The target is the copper chaperone CopZ from Mycoplasmatota: MKKAEYDVIGMHCVSCSMGINNILKKTKGVSEVNVELGSSKVFITYDENAVNDKLIVDQVARLGYKAVKSKEL

The starting binder is a nanobody, numbered sequentially along its chain: EVQLQASGGGLVQPGGSLRLSCAASGITSSRYVMSWYRQAPGKQREVVATIFIRGITFYQDSVEGRFTISRDMAKNTVYLQMNSLKPEDTAVYFCNAFTYGGGIQEYWGQGTQVTVSS

Predicted structure:
Amino acid sequence: MKKAEYDVIGMHCVSCSMGINNILKKTKGVSEVNVELGSSKVFITYDENAVNDKLIVDQVARLGYKAVKSKEL
Amino acid sequence: EVQLQASGGGLVQPGGSLRLSCAASGITSSRYVMSWYRQAPGKQREVVATIFIRGITFYQDSVEGRFTISRDMAKNTVYLQMNSLKPEDTAVYFCNAFTYGGGIQEYWGQGTQVTVSS
């Protein structure tokens, strides 16, 4: 299991953050999601054998937002 | 000037249906997120349903399977179809929009009362 932090560009509303949380929690290999609306950040815990950065970015893009990895934790 | 006009509220019996409409005027961008919120007496306003820029939808757990959010892009109008209504759905319902044109702007409509009672 690895942890990562992403900046989510466009996430400025409560419903935005709830959508991000929902779509990432449904992603196979993601075990935990924590969304911080005030900072526009999302923290994820995932299986590095099932999940990569591209998959996370692609899931967030389905809602119309852009995820940019800020650091590996 | 962007304005959101919500309508379609009313009094219904438990198990009944209502359809709320939120017409947006003055929107100049095709990139917007629209949501329905509700506020019951003595409670904080909460998200009920959202339709995102690319059309993916999100629902609060308590309404999933009973409520459907939909959008007519030609009319810039969002609907909330509410089926199998329960007394706990009683609230003032508000529509909300975030637009992503030349900047990010938030808009609120006036509330419409929904009352579910025998």

Every structure and outcome here is a prediction, and none rests on a binding measurement.

How does the starting binder respond to S35I/I53E/R54Q?

The variant scores below it, so the start remains the current lead. Binder Ser35 in CDR1 had hydrogen-bonded to target Ser15. In CDR2, Arg54 had bonded to the backbone of target Ala61, while Ile53 grazed target Leu63 and Gly64. The variant has no reliable pose, so the loss of the serine hydroxyl is only one possible cause.

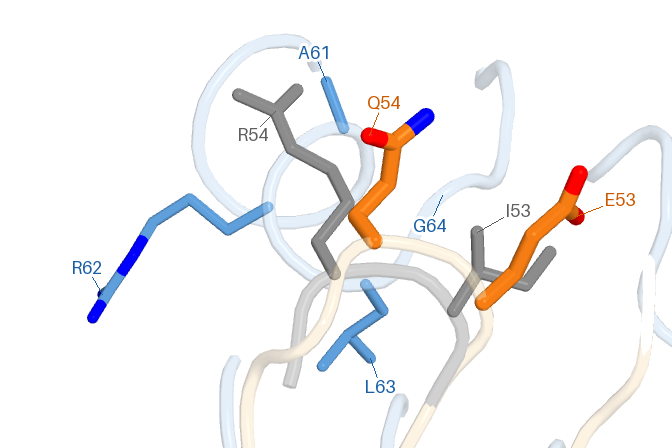
R54Q and I53E are shown near target Ala61, Leu63 and Gly64, with old side chains gray, new ones orange and target residues blue. These views use one predicted model apiece and draw its polar contacts as dashes; the text follows the consensus of the predictions, so the two can differ.

What does F58L/I104F do?

This pair is computed to be favorable and becomes the current lead. Binder position 58 still rests against target Met18 and Asn22, and position 104 in CDR3 against target His12. An aromatic ring may suit the histidine better than isoleucine does, but neither substitution is tested alone.

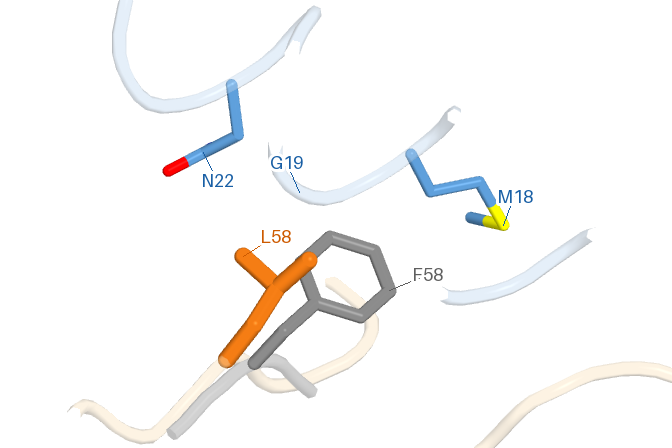
F58L is shown with target Met18, Gly19 and Asn22.

With Leu58 and Phe104 carried forward, how does T50K/Y100W fare?

It scores far below the current lead and is dropped. Binder Thr50 had packed against target Ser15, and Tyr100 had hydrogen-bonded to the backbone of target Gly10. The new contacts are uncertain, but a long, charged lysine plausibly fits poorly where a compact threonine sat.

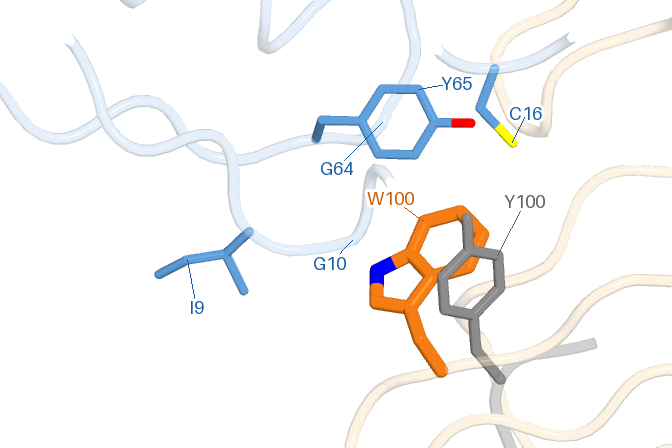
Y100W is shown with target Gly10, Cys16 and Tyr65.

What follows from F52R/F104L?

The result is computed to be strongly unfavorable, with no dependable pose. In the lead, Phe52 of CDR2 lies against target Ser15, Gly19, Leu63 and Tyr65. Arginine may bring an unpaired charge into that largely nonpolar patch, though the binder also loses its ring beside target His12.

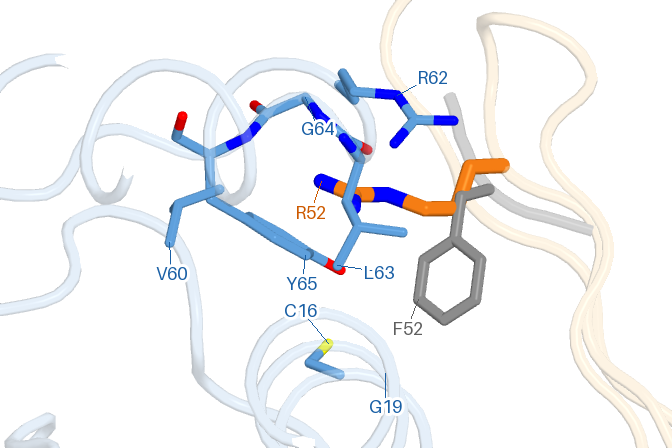
F52R is laid onto the earlier design's pose, near target Gly19, Leu63 and Tyr65.

And if the pair is F52R/R54L?

This too scores far below the lead. The binder keeps Phe104 but gives up Arg54, which lay against target Gly64, and again cannot be placed confidently. Suspicion falls on the shared Arg52, although neither round isolates it.

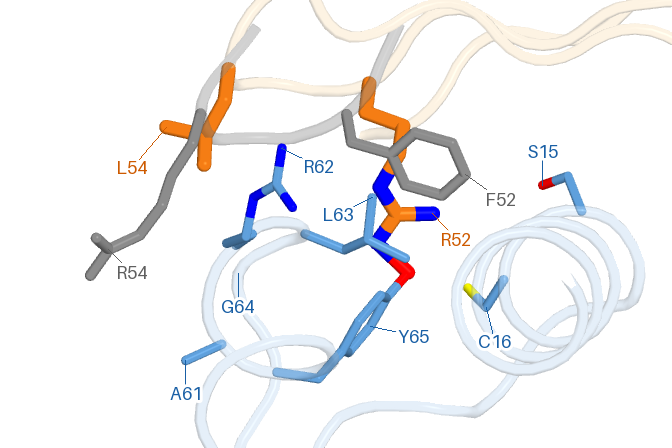
F52R and R54L appear with target Arg62, Leu63 and Gly64.

How does V33Y/F52L compare with the lead?

It scores far below. Binder Val33 had only brushed target Ser15 and Tyr65. Tyrosine might crowd that space, or Leu52 might fail to cover the surface that the binder's flat ring did. Without a trustworthy pose, both remain possible.

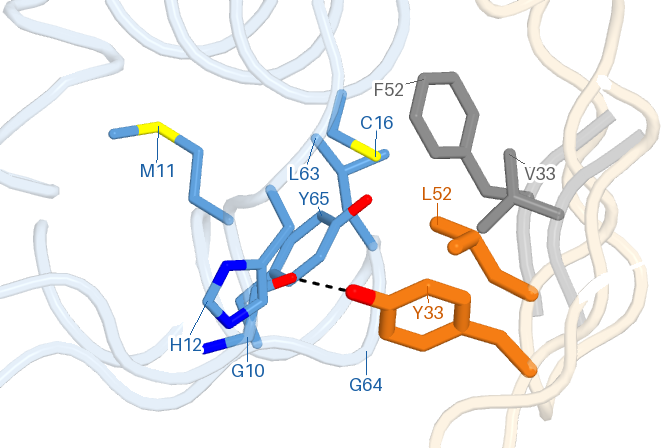
F52L and V33Y appear with target Cys16, Leu63 and Tyr65.

What is the effect of S35Q/F104Y?

It is computed to be highly unfavorable, and no clear pose emerges. Glutamine can form hydrogen bonds, but may be too long to reproduce the one from binder Ser35 to target Ser15. The hydroxyl added to the ring that met target His12 could also contribute.

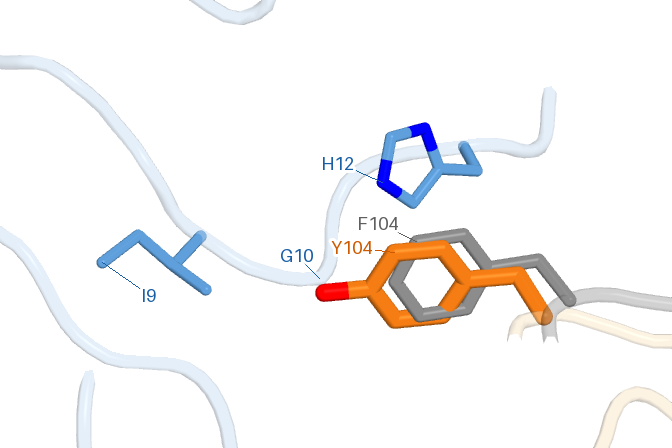
F104Y is drawn beside target Ile9, Gly10 and His12.

Where does R31I/F98K/F104Y land?

It scores far below the lead, with its placement unresolved. Binder Arg31 had hardly reached target Gly64, whereas Phe98 in CDR3 had covered target His12 and Cys13. Trading that ring for a charge may be costly, but Tyr104, shared with the previous round, is also suspect.

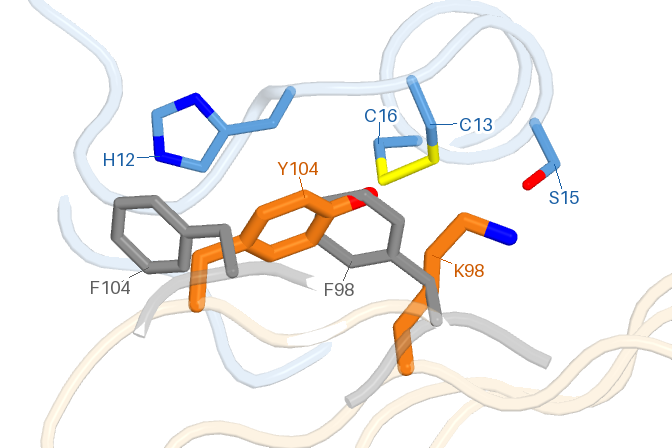
F98K and F104Y are drawn beside target His12, Cys13 and Cys16.

What happens with I56V/F98Y?

The variant scores about level with the lead and is not kept. The shorter binder Val56 retains target Leu63 but loses Arg62, which binder Arg54 now contacts. Binder Tyr98 retains target Cys13 but loses His12. The gained packing may offset the losses.

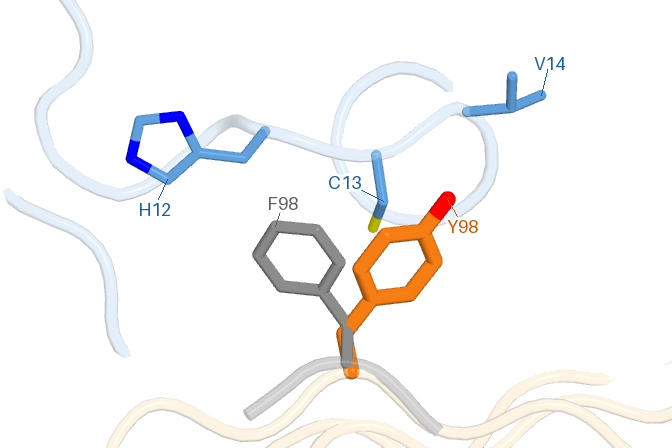
F98Y is shown with target His12, Cys13 and Val14.

How does the binder take T50R/R54M?

The pair is computed to be very unfavorable and yields no credible pose. As with lysine earlier, a long cation replaces binder Thr50, suggesting limited room beside target Ser15. Replacing binder Arg54, which touched target Gly64, may matter too.

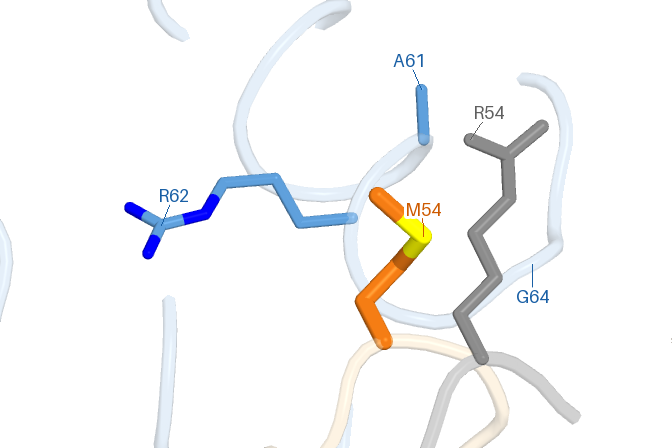
R54M is shown with target Ala61, Arg62 and Gly64.

What comes of F52N/L58F?

It scores far below the lead, and its contacts cannot be assigned. Binder Phe58 merely restores the starting residue beside target Met18 and Asn22. The likelier cause is binder Asn52, small and polar where a ring had met target Leu63 and Tyr65.

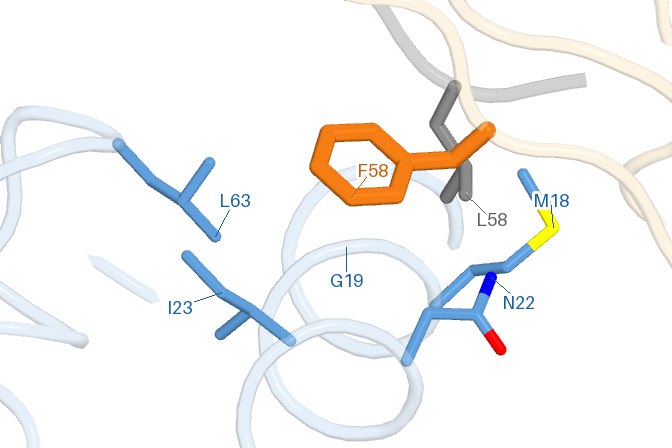
L58F appears with target Met18, Asn22 and Ile23.

How does F98H/Y100Q perform?

It is computed to be unfavorable, and the pose shifts. Binder His98 keeps target Cys13, leaves His12 and hydrogen-bonds to Ser15. Binder Gln100 bonds to the backbone of target Leu63, where tyrosine had reached Gly10. Other contacts form too, but binder Ser35 and Phe52 lose target Ser15, and binder Leu58 loses target Met18. The new hydrogen bonds apparently do not repay what is displaced.

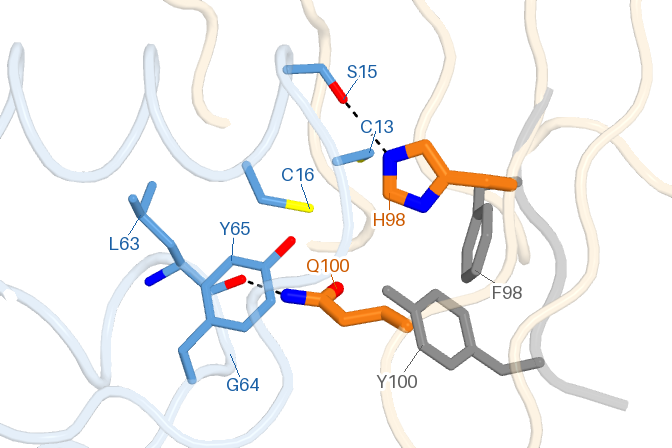
Y100Q and F98H appear near target Cys13, Ser15 and Leu63, with the old binder laid onto the new pose.

What about R31E/F98L?

This round is computed to be roughly neutral, and the lead stands. Binder Glu31 makes no steady contact where arginine had skimmed target Gly64. Binder Leu98 meets target His12 and Cys13 as phenylalanine did, suggesting that nonpolar bulk can serve here without a ring.

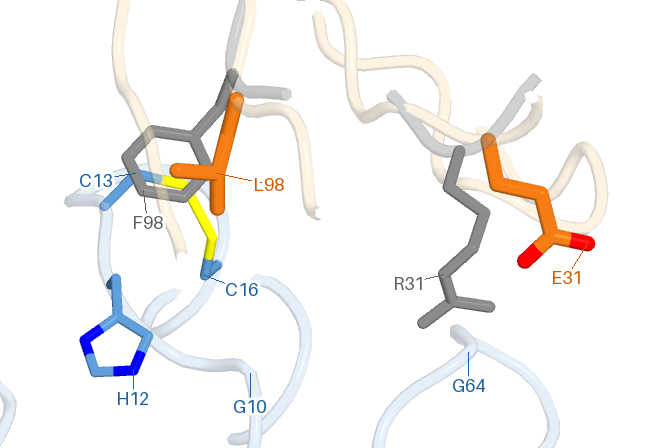
F98L and R31E are drawn with target His12, Cys13 and Gly64.

What does F52Y/Y100F do?

It scores far above the current lead and replaces it. Binder Tyr52 preserves the ring's packing and adds hydrogen bonds to the backbone of target Ser15 and Gly19. Binder Phe100 gives up the bond to target Gly10 and settles against Tyr65. Meanwhile, binder Phe98 gains target Gly10 and Cys16, and binder Arg31 bonds to the backbone of target Gly64. Anchoring an already packed ring through a hydroxyl is an attractive explanation, but the two substitutions share the credit.

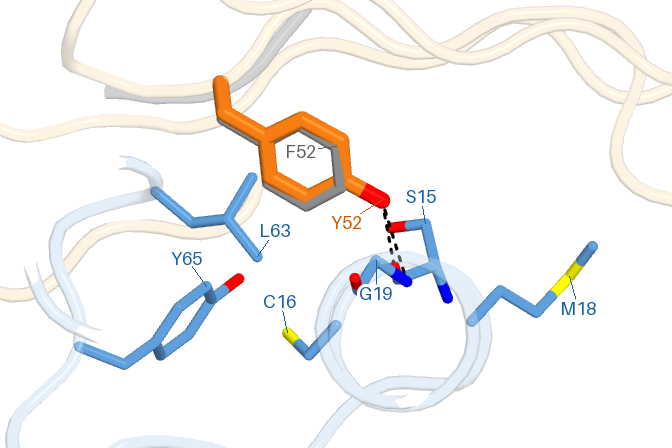
F52Y is drawn with target Ser15, Gly19, Leu63 and Tyr65.

With Tyr52 and Phe100 in the binder, how does F98H/F104E/E106L fare?

The trio is computed to be strongly unfavorable and is discarded. Binder Phe98 had packed against target Gly10, His12, Cys13 and Cys16, whereas His98 makes only glancing contact. Binder Glu104 hydrogen-bonds to target His12 but loses the ring's packing there and on Gly10. Binder position 106 stays marginal. Lost nonpolar packing probably outweighs the new bond.

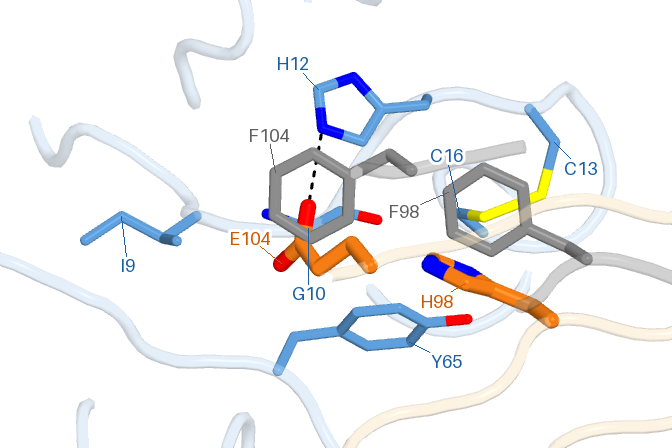
F98H and F104E are shown with target Gly10, His12, Cys13 and Cys16.

What results from R31W/Y52L/F98E?

The variant scores far below the lead and has no convincing pose. It removes the binder side chains that bonded to the target backbone at Gly64, Ser15 and Gly19, and puts a carboxylate in place of the ring beside the target's cysteines. Any of these could be responsible.

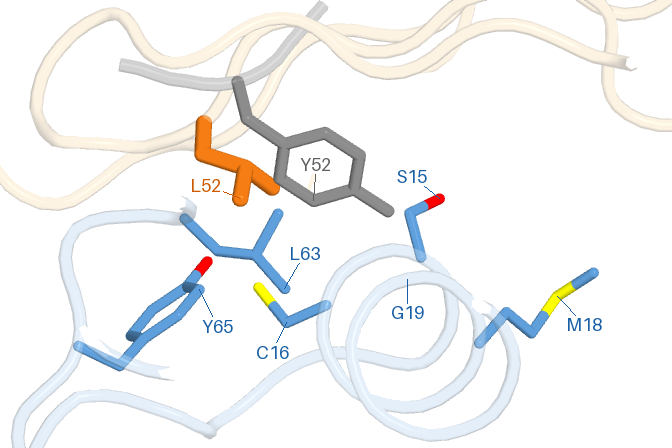
Y52L is shown with target Ser15, Gly19, Leu63 and Tyr65.

How does R54Y/L58F/F98Y compare?

It scores above the current lead and is kept. Binder Tyr54 rests on target Gly64, giving up arginine's bond to the Ala61 backbone and its packing on Arg62. Binder Phe58 leaves target Met18 but spans Gly19, Asn22, Ile23 and Lys26 along the helix. Binder Tyr98 keeps its packing and bonds to the backbone of target Gly10. F98Y was earlier part of a neutral pair, perhaps because binder Tyr100 then held that backbone site, though no substitution here is isolated.

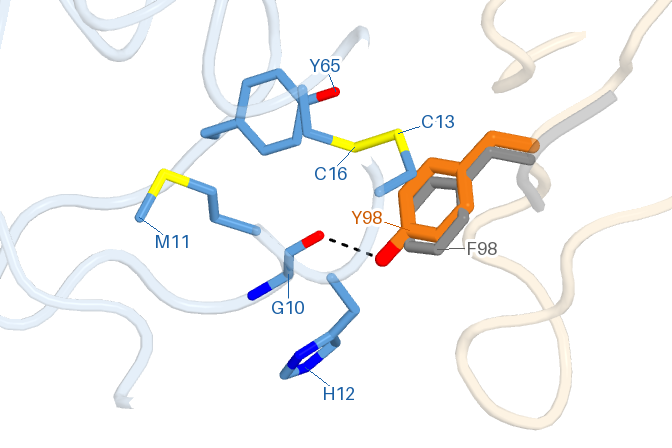
F98Y appears with target Gly10, His12, Cys13 and Cys16.

That variant is the best design overall. It carries F52Y/R54Y/F98Y/Y100F/I104F, has its original Phe58 back, and scores far above the start, with a confidently predicted interface.

Its sequence is: EVQLQASGGGLVQPGGSLRLSCAASGITSSRYVMSWYRQAPGKQREVVATIYIYGITFYQDSVEGRFTISRDMAKNTVYLQMNSLKPEDTAVYFCNAYTFGGGFQEYWGQGTQVTVSS

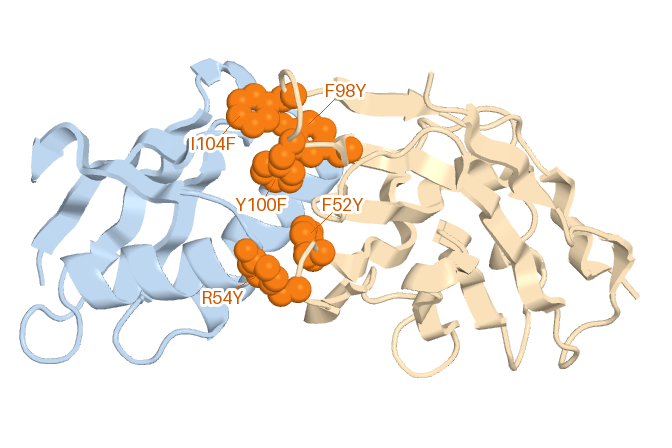
The final complex shows the target in pale blue and the binder in pale orange, with side chains that differ from the start as orange spheres.

For this target, the predictions favor aromatic side chains that cover its surface and, where they can, hydrogen-bond to its backbone. Binder Tyr52 does both between target Ser15, Gly19, Leu63 and Tyr65, and binder Tyr98 does both around target Gly10 and the cysteines, although leucine appears tolerated there. The favored binder also places Phe100 on target Tyr65, Phe104 on target His12 and Phe58 along the helix, with Ile56 and Tyr54 covering target Arg62 through Gly64. It keeps the small Ser35 and Thr50 beside target Ser15, and Arg31 at the backbone of target Gly64.

The predictions disfavor variants that remove the ring at binder position 52, enlarge positions 35 or 50, or put histidine or a charge at 98. Because substitutions always come in groups, these preferences are inferences. Hydrogen bonds appear most useful when they add to existing packing, and are a poor trade when they replace it.